# A nanobody against a GNAT family N-acetyltransferase

The surface this nanobody covers combines short strands with neighbouring loops and helices, mixing hydrophobic and charged residues. It belongs to a GNAT family N-acetyltransferase from Burkholderiales. All structures and binding effects described here come from computer prediction, not laboratory measurement.

Target sequence: MALAGNGYGLLPVVEVAHQVLAAFDCGKPHLNAFLQESAQLHRERLGLTTVVFHRDVPERVVGYFTLSNDALPLTTSEVGELGLQDSVQLSAYPAVKLGRLAVTSDLQGCGVGKQVIGLVHGEILDSTSLSAARLVIVDADNEQRVVQFYERMGYRRSLWAERKAQTSGPRKAVTQQTVKMARDILAP

Starting nanobody: EVQLVESGGGLVQPGGSLRLSCTASGMSFSFLAMGWYRQAPGNQRELAATISSRGSTNYADSVKGRFTISRDKNTVYLQMNSLKPEDTAVYYCHLKLLSSTGKIVDYWGQGTQVTVSS

Predicted complex (target, then binder):
């Protein structure tokens, strides 16, 4: 089922009726539960959750995403890819973390995830906040399909984070459940 | 309860200007779009100008270059310059919201008369 790109609407989770939140099912119980817990985190400014609706799926949550401020150290080569190697040196670069992203189960595999990511990037670029963010970061599930989804959306694996994980002790491949990825918000 | 309070209509000579305003109250959430539609006697209500919550504007061809829509929080303004007799109509404030259950809901003001006549 393809959804028209101009049919989406967004609400902060705190403005959404509880029964609509309670009905959400993305197929992963912890993400379903997180949505129901997220109003408190939103009010406490520990993660702002936005709920996604569409005109062709009335009165049902299509998906949601959660944003917070973060920062990411970069390797010298990563700084170079931003064009900053000769001008700006920071210990960590300002970012927005996409902490959660979920799509209702019956709309998965229909391109809705790509559309929701577009809404995320739009929200970040349209923000009038007093703080800056150059990067969007995600801790993607360590599955080829998920990593490739973010790569198609312009995200790349964080080389800094991979190097940090390799130096933290025993081989992390067995315990690595997520892959840190980042995108330059200014990239086309 | 959502309420729209309109002001700024009236009688003006051709070539004159008016500024309409509309304030939305009774809600604490962002709108999808606000703006004005207008209706002359015997005609259907038609778009004059809208502005989205992101600042994107849309104008009817008949008013482009003469009307300017702008927004400050929950108040939207329509600056109408170089008014013509053809602009005579009742101007209705329009608000498009996403309800707490995810339904798109339209609200309309009571209307304000704009008359362009010598």
């Amino acid at each position: 089922m393809a959804l028209a790109g101009n049919g989406y609407g967004l609400l902060p989770v705190v403005e959404v009726a509880h029964q609509v939140l309670a009905a959400f099912d993305c197929g992963k119980p912890h993400l379903n539960a997180f949505l129901q817990e997220s109003a408190q985190l939103h009010r406490e400014r520990l993660g702002l959750t936005t709920v996604v609706f569409h005109r062709d799926v009335p009165e049902r949550v299509v998906g949601y995403f959660t944003l917070s401020n973060d920062a990411l150290p970069l390797t010298t080569s990563e700084v170079g890819e931003l064009g900053l190697q000769d001008s700006v040196q920071l210990s960590a670069y300002p970012a927005v973390k996409l902490g959660r992203l979920a799509v209702t189960s019956d709309l998965q595999g229909c391109g809705v995830g790509k559309q929701v990511i577009g809404l995320v990037h739009g929200e970040i670029l349209d923000s009038t906040s007093l703080s800056a963010a150059r990067l969007v970061i995600v801790d993607a599930d360590n599955e080829q399909r998920v990593v490739q989804f973010y790569e198609r959306m312009g995200y790349r694996r964080s080389l800094w984070a991979e190097r940090k994980a390799q130096t933290s002790g025993p081989r992390k491949a067995v315990t690595q459940q997520t892959v840190k990825m980042a995108r330059d918000i200014l990239a086309p | 309860e959502v309420q729209l309070v309109e002001s700024g209509g009236g009688l003006v000579q051709p070539g004159g200007s008016l500024r309409l305003s509309c304030t939305a109250s009774g809600m604490s959430f962002s709108f999808l779009a606000m703006g004005w539609y207008r209706q002359a006697p015997g005609n259907q209500r038609e778009l004059a100008a809208t502005i989205s919550s992101r600042g994107s504007t849309n104008y009817a061809d008949s008013v482009k270059g003469r009307f300017t829509i702008s927004r400050d929080k929950n108040t939207v303004y329509l600056q109408m310059n170089s008014l013509k007799p053809e602009d005579t109509a009742v101007y209705y404030c329009h608000l498009k919201l996403l309800s707490s259950t995810g339904k798109i809901v339209d609200y309309w003001g009571q209307g304000t008369q704009v008359t362009v006549s010598s």

Numbering runs sequentially along each chain, without an antibody scheme. Initially, the binder's CDR3 loop lies against the target's Gly9–Leu11 strand, Ala17, Val20, Phe53 and Arg55, while CDR2 reaches Glu123 and Asp126. Each mutant is built from and compared with the baseline, the best design so far.

## The CDR2 and CDR3 contacts

What happens with R54S/L98D/S100N, spanning CDR2 and CDR3?

Result: The modelled interface deteriorates sharply, and no reliable pose emerges. In the baseline, binder Arg54 forms salt bridges with target Glu123 and Asp126, and binder Leu98 rests on target Gly9, Leu10, Leu11 and Phe53. Losing the bridges or burying aspartate in that hydrophobic patch could each be costly, but the three mutations cannot be separated.

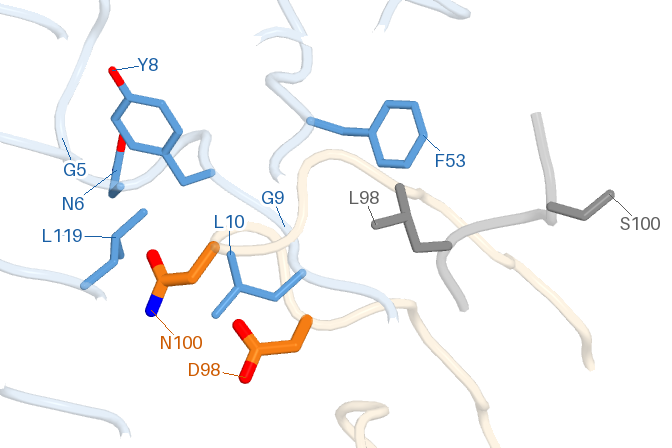
S100N and L98D near target Gly9, Leu10 and Phe53, with old side chains gray, new ones orange and target residues blue. In every panel, a dashed line is a polar contact in that particular model; the discussion ignores those that don't recur across predictions.

How does S100W, in CDR3, fare alone?

Result: There is a large deterioration in the modelled interface. Binder Ser100 makes a backbone-to-backbone hydrogen bond with target Ala17, whereas the mutant has no dependable placement. Such a bond holds the chains close, probably leaving too little room for tryptophan.

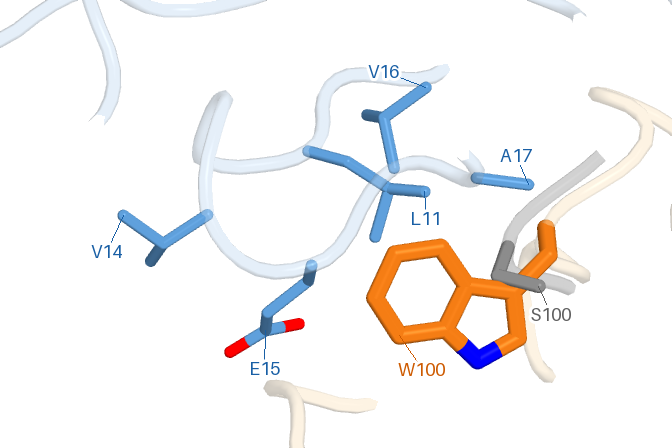
S100W beside target Glu15, Val16 and Ala17.

## CDR1 and the neighbouring loops

What does F29N do in CDR1?

Result: The modelled interface improves, and this mutant becomes the baseline. Binder Phe29 only grazes target Glu15, and Asn29 makes no lasting target contact. The contacts do not explain the gain.

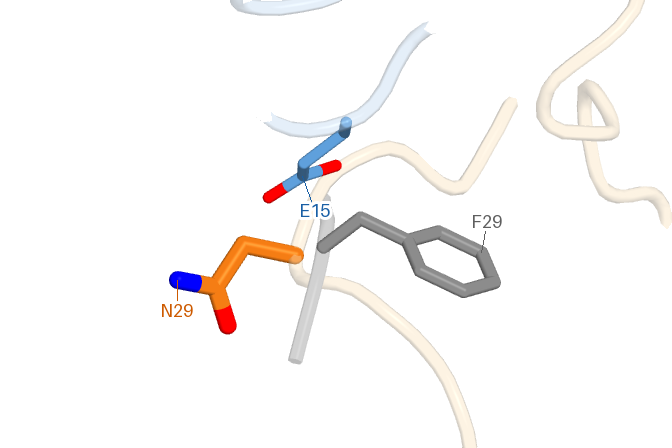
F29N near target Glu15.

What follows from S30F/S100V/I104T, across CDR1 and CDR3?

Result: The modelled interface deteriorates greatly, leaving the pose uncertain. Binder Ser30 lies against target Leu11 and hydrogen-bonds to Glu15, a bond phenylalanine's side chain cannot make. That may matter, although the mutations by target Ala17 and Arg55 could also contribute.

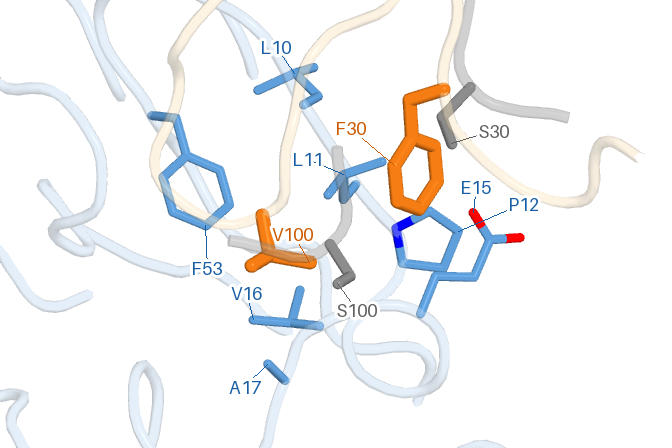
S100V and S30F near target Leu11, Glu15 and Ala17.

How does the same pair of loops respond to L32R/S99R/G102H?

Result: A steep deterioration follows, with no convincing model of the interface. Binder Leu32 brushes target Gly9, Ser99 brushes Leu11, and Gly102 brushes Phe53 and Glu59. Large polar side chains may suit this mostly nonpolar surface poorly.

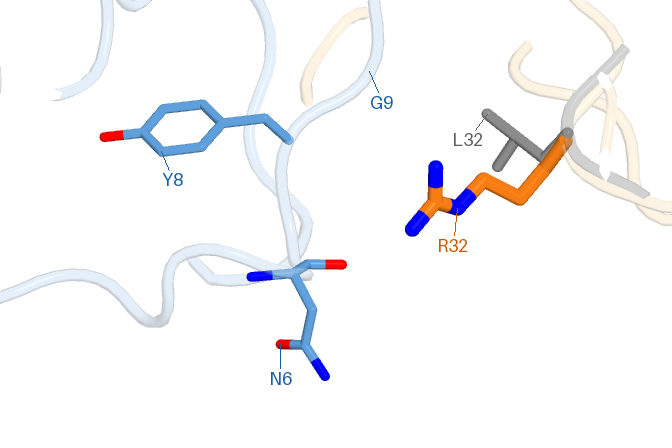
L32R near target Asn6, Tyr8 and Gly9.

What is the effect of S52T/S100V/T101V, in CDR2 and CDR3?

Result: The modelled interface deteriorates, and its arrangement becomes doubtful. In the baseline, binder Ser52 has no persistent contact and Thr101 lies against target Val20. Branched valine at binder position 100 might disturb the backbone bond to target Ala17, but that mutation is not isolated.

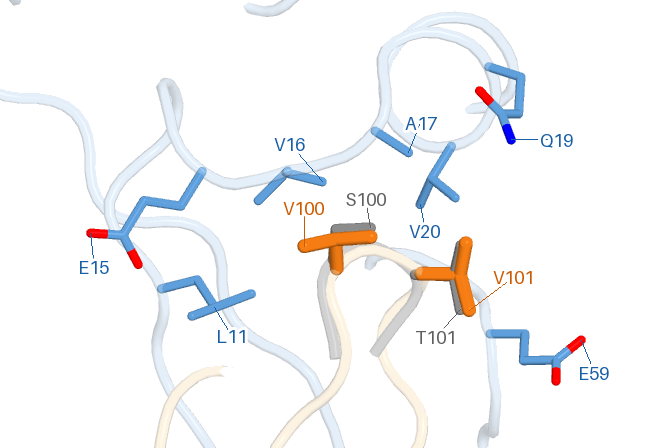
T101V and S100V near target Ala17 and Val20.

What comes of S30D/S99G/G102E, in CDR1 and CDR3?

Result: Here the modelled interface deteriorates severely and no pose is well supported. Binder Ser30 and Gly102 sit by target Glu15 and Glu59, respectively, so both new acids could meet repulsion. Glycine at binder position 99 may also loosen the loop.

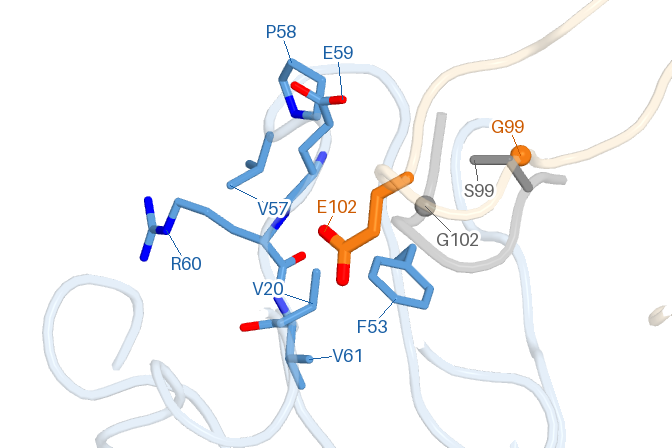
G102E and S99G near target Phe53 and Glu59.

How does R54G/S99M/S100N/K103R, in CDR2 and CDR3, compare?

Result: The modelled interface deteriorates markedly, without a trustworthy pose. Glycine cannot keep binder Arg54's salt bridges to target Glu123 and Asp126. The other mutations fall by target Leu11, Ala17 and Glu59, so the cause remains open.

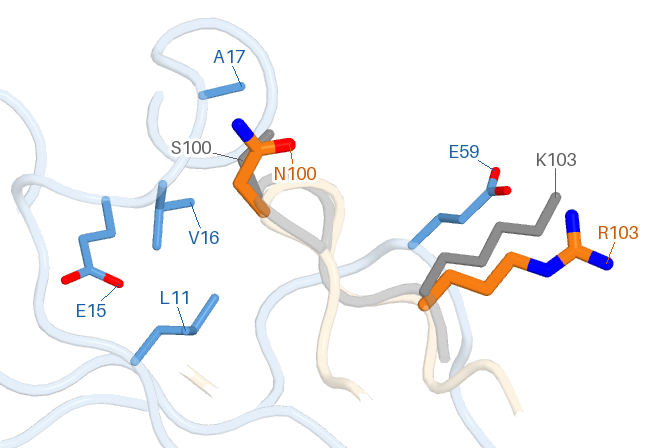
S100N and K103R near target Ala17 and Glu59.

## Binder position 54 in CDR2

What does R54Y do by itself?

Result: It makes the modelled interface deteriorate, and the mutant cannot be placed with confidence. Neutral tyrosine gives up the salt bridges to target Glu123 and Asp126, apparently without compensation in this baseline.

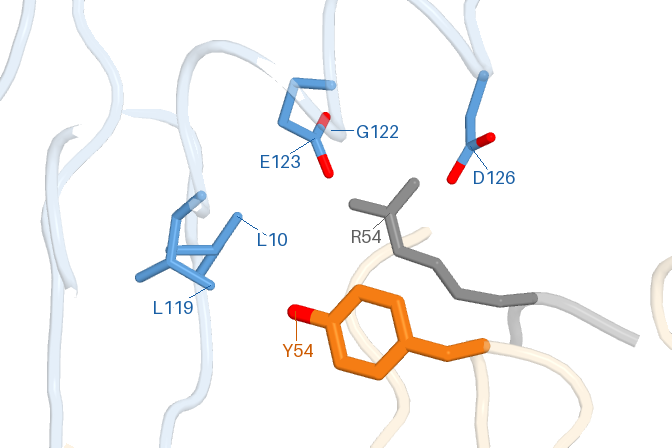
R54Y near target Leu119, Glu123 and Asp126.

What about R54K?

Result: The modelled interface is essentially unchanged, so the baseline keeps Arg54. Lysine makes both salt bridges, suggesting that positive charge matters more than arginine's shape in this pose.

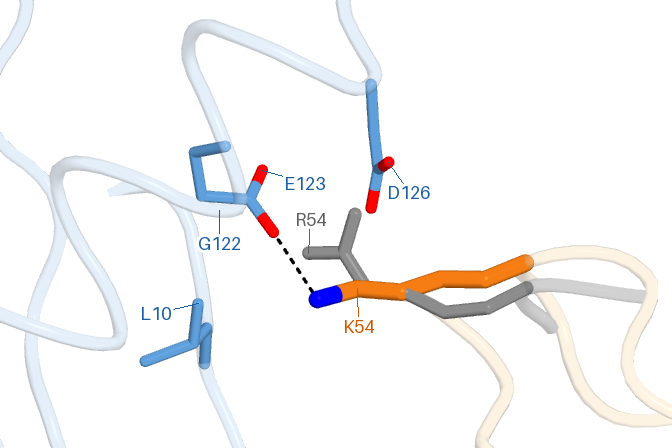
R54K near target Glu123 and Asp126.

## CDR3 and its surroundings

How does S100F fare?

Result: The modelled interface deteriorates heavily. The backbone bond between binder Ser100 and target Ala17 gives way to an unresolved pose. Together with tryptophan, this suggests that large aromatic side chains do not fit here.

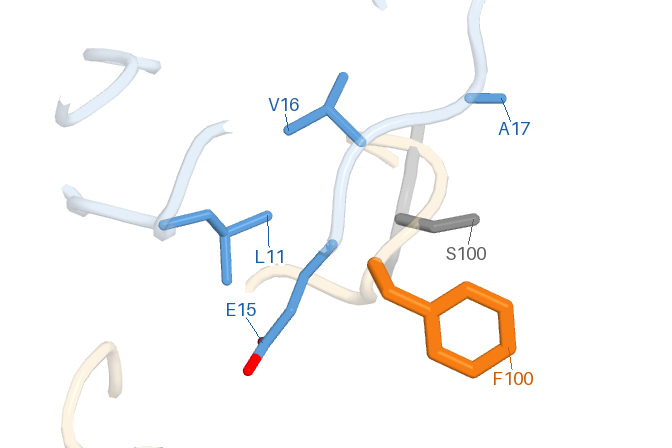
S100F beside target Val16 and Ala17.

What happens with S28R/S30R/S100V/G102W, in CDR1 and CDR3?

Result: Deterioration of the modelled interface is large, and no credible pose remains. Binder Ser28 and Ser30 both hydrogen-bond to target Glu15. Arginines offer complementary charge but may be too long, while tryptophan could crowd target Phe53. No single mutation can be blamed.

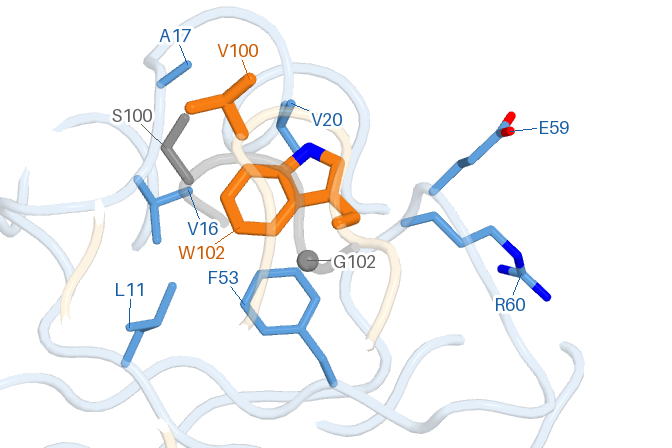
G102W and S100V near target Ala17, Phe53 and Glu59.

What does L98I/T101V do within CDR3?

Result: The modelled interface improves greatly, giving a new baseline. Binder Ile98 keeps leucine's contacts with target Gly9, Leu11 and Phe53 but loses Leu10. Binder Val101 retains target Val20 and adds Glu59. In CDR2, Arg54 now packs against target Glu123, and Ser56 hydrogen-bonds to target Asp126. Replacing threonine's hydroxyl with a methyl plausibly suits nonpolar Val20, but the credit belongs to the pair.

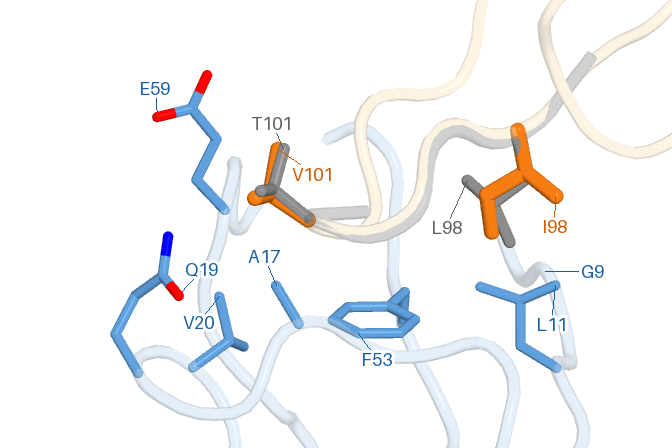
T101V and L98I near target Leu11, Val20 and Phe53.

## Across the three loops

What follows from L32Y/R54Y/K96E, one mutation in each CDR?

Result: The modelled interface improves, and all three mutations enter the baseline. The pose shifts. Where binder Leu32 only skims target Gly9 and Leu10, Tyr32 lies against Tyr8, Gly9, Phe53, His54 and Arg55. Binder Glu96 turns a like-charge encounter with target Arg55 into a salt bridge.

Binder Tyr54 gives up the bridge to target Glu123, instead hydrogen-bonding to the backbone of Gly5 and Tyr8 and packing against Tyr8 and Leu119. Binder Ser56 trades target Asp126 for Asn6, and binder Ser30 loses its bond to target Glu15. Since R54Y alone is unfavorable in an earlier baseline, tyrosine probably depends on the surrounding mutations and the new pose.

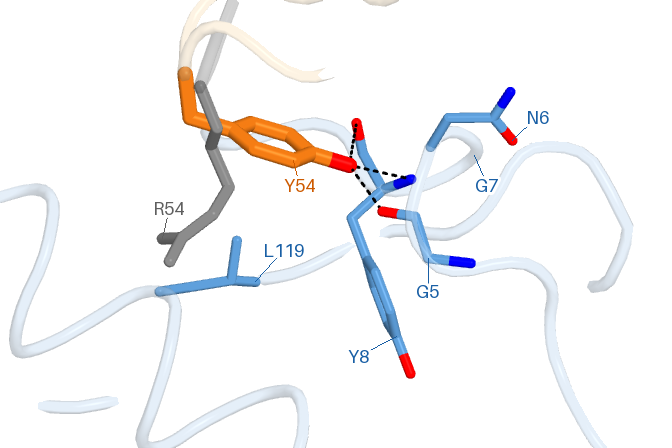
R54Y near target Gly5, Tyr8 and Leu119, with the old binder laid onto the new pose.

How does Y32R/S56Q/S99K/G102R, also spanning all three CDRs, compare?

Result: The modelled interface deteriorates drastically, with no settled pose. Arginine replaces binder Tyr32's broadly packed ring and brings positive charge near target Arg55. That is a plausible cost, though the longer side chains by target Asn6, Leu11 and Phe53 may share responsibility.

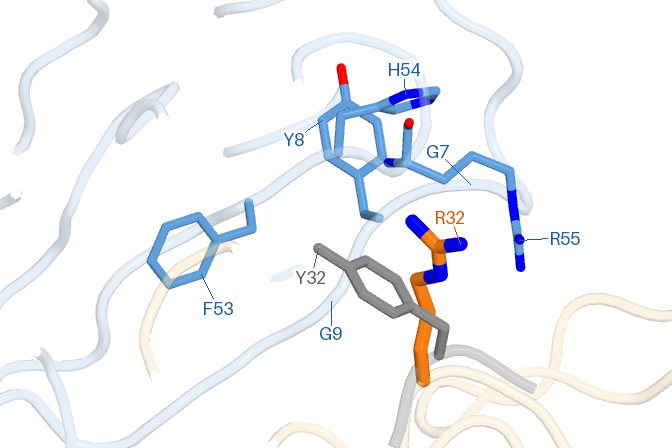
Y32R near target Tyr8, Phe53 and Arg55.

What does S52T do alone in CDR2?

Result: The modelled interface stays about level, and the baseline is retained. Binder Thr52 reaches target Asn6, where serine has no consistent contact, but an added contact need not bring a gain.

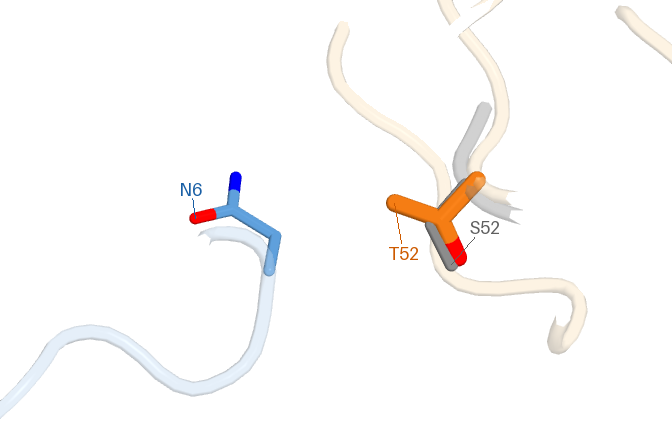
S52T near target Asn6.

What comes of F31Y/S52T/S56I/S100P, across the three CDRs?

Result: The modelled interface improves, and the mutant becomes the baseline. Binder Pro100 keeps the backbone bond to target Ala17 and adds packing there, so its compact ring may steady the loop without crowding. Binder Thr52 and Ile56 both touch target Asn6, while Tyr31, like phenylalanine, makes no stable contact. Binder Ser28 gains a hydrogen bond to target Glu15, and binder Tyr32 reaches target Gly7. The gain cannot be assigned to one mutation.

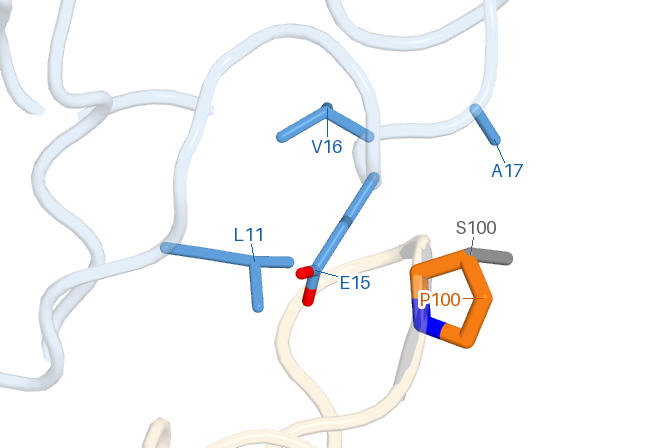
S100P beside target Val16 and Ala17.

## The whole interface

The best design is this last mutant, F29N/F31Y/L32Y/S52T/R54Y/S56I/K96E/L98I/S100P/T101V. Its interface is confidently predicted and greatly improved over the start.

Final nanobody: EVQLVESGGGLVQPGGSLRLSCTASGMSNSYYAMGWYRQAPGNQRELAATITSYGITNYADSVKGRFTISRDKNTVYLQMNSLKPEDTAVYYCHLELISPVGKIVDYWGQGTQVTVSS

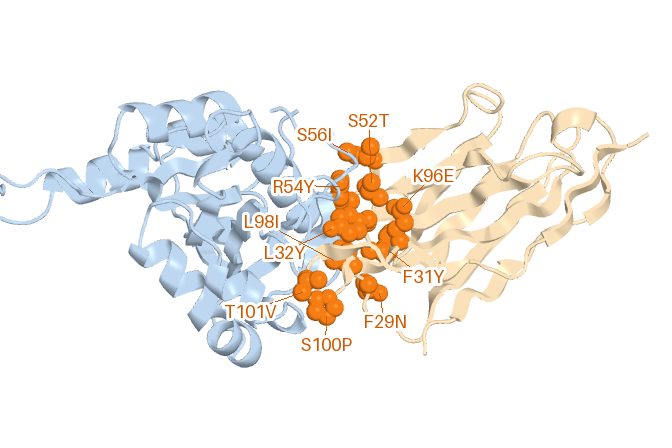
The final complex, with the target pale blue, the binder pale orange and mutated side chains as orange spheres.

The predictions favor branched hydrophobic residues at binder positions 98 and 101, against target Gly9–Leu11 and Val20. Position 100 suits compact serine or proline, preserving the backbone bond to target Ala17. Binder Tyr32 covers the target's strands, with Glu96 opposite target Arg55. Position 54 depends on the pose: a positive charge when facing target Glu123 and Asp126, or tyrosine when facing Tyr8 and Leu119.

Around this core, binder Ser28 hydrogen-bonds to target Glu15, and binder Arg71 and Lys103 form salt bridges with target Asp126 and Glu59, respectively. The predictions argue against large aromatics at position 100. Less certainly, because the evidence comes from combined mutations, they disfavor aspartate at 98, arginine at 32, and bulky or charged replacements at 30, 99 and 102.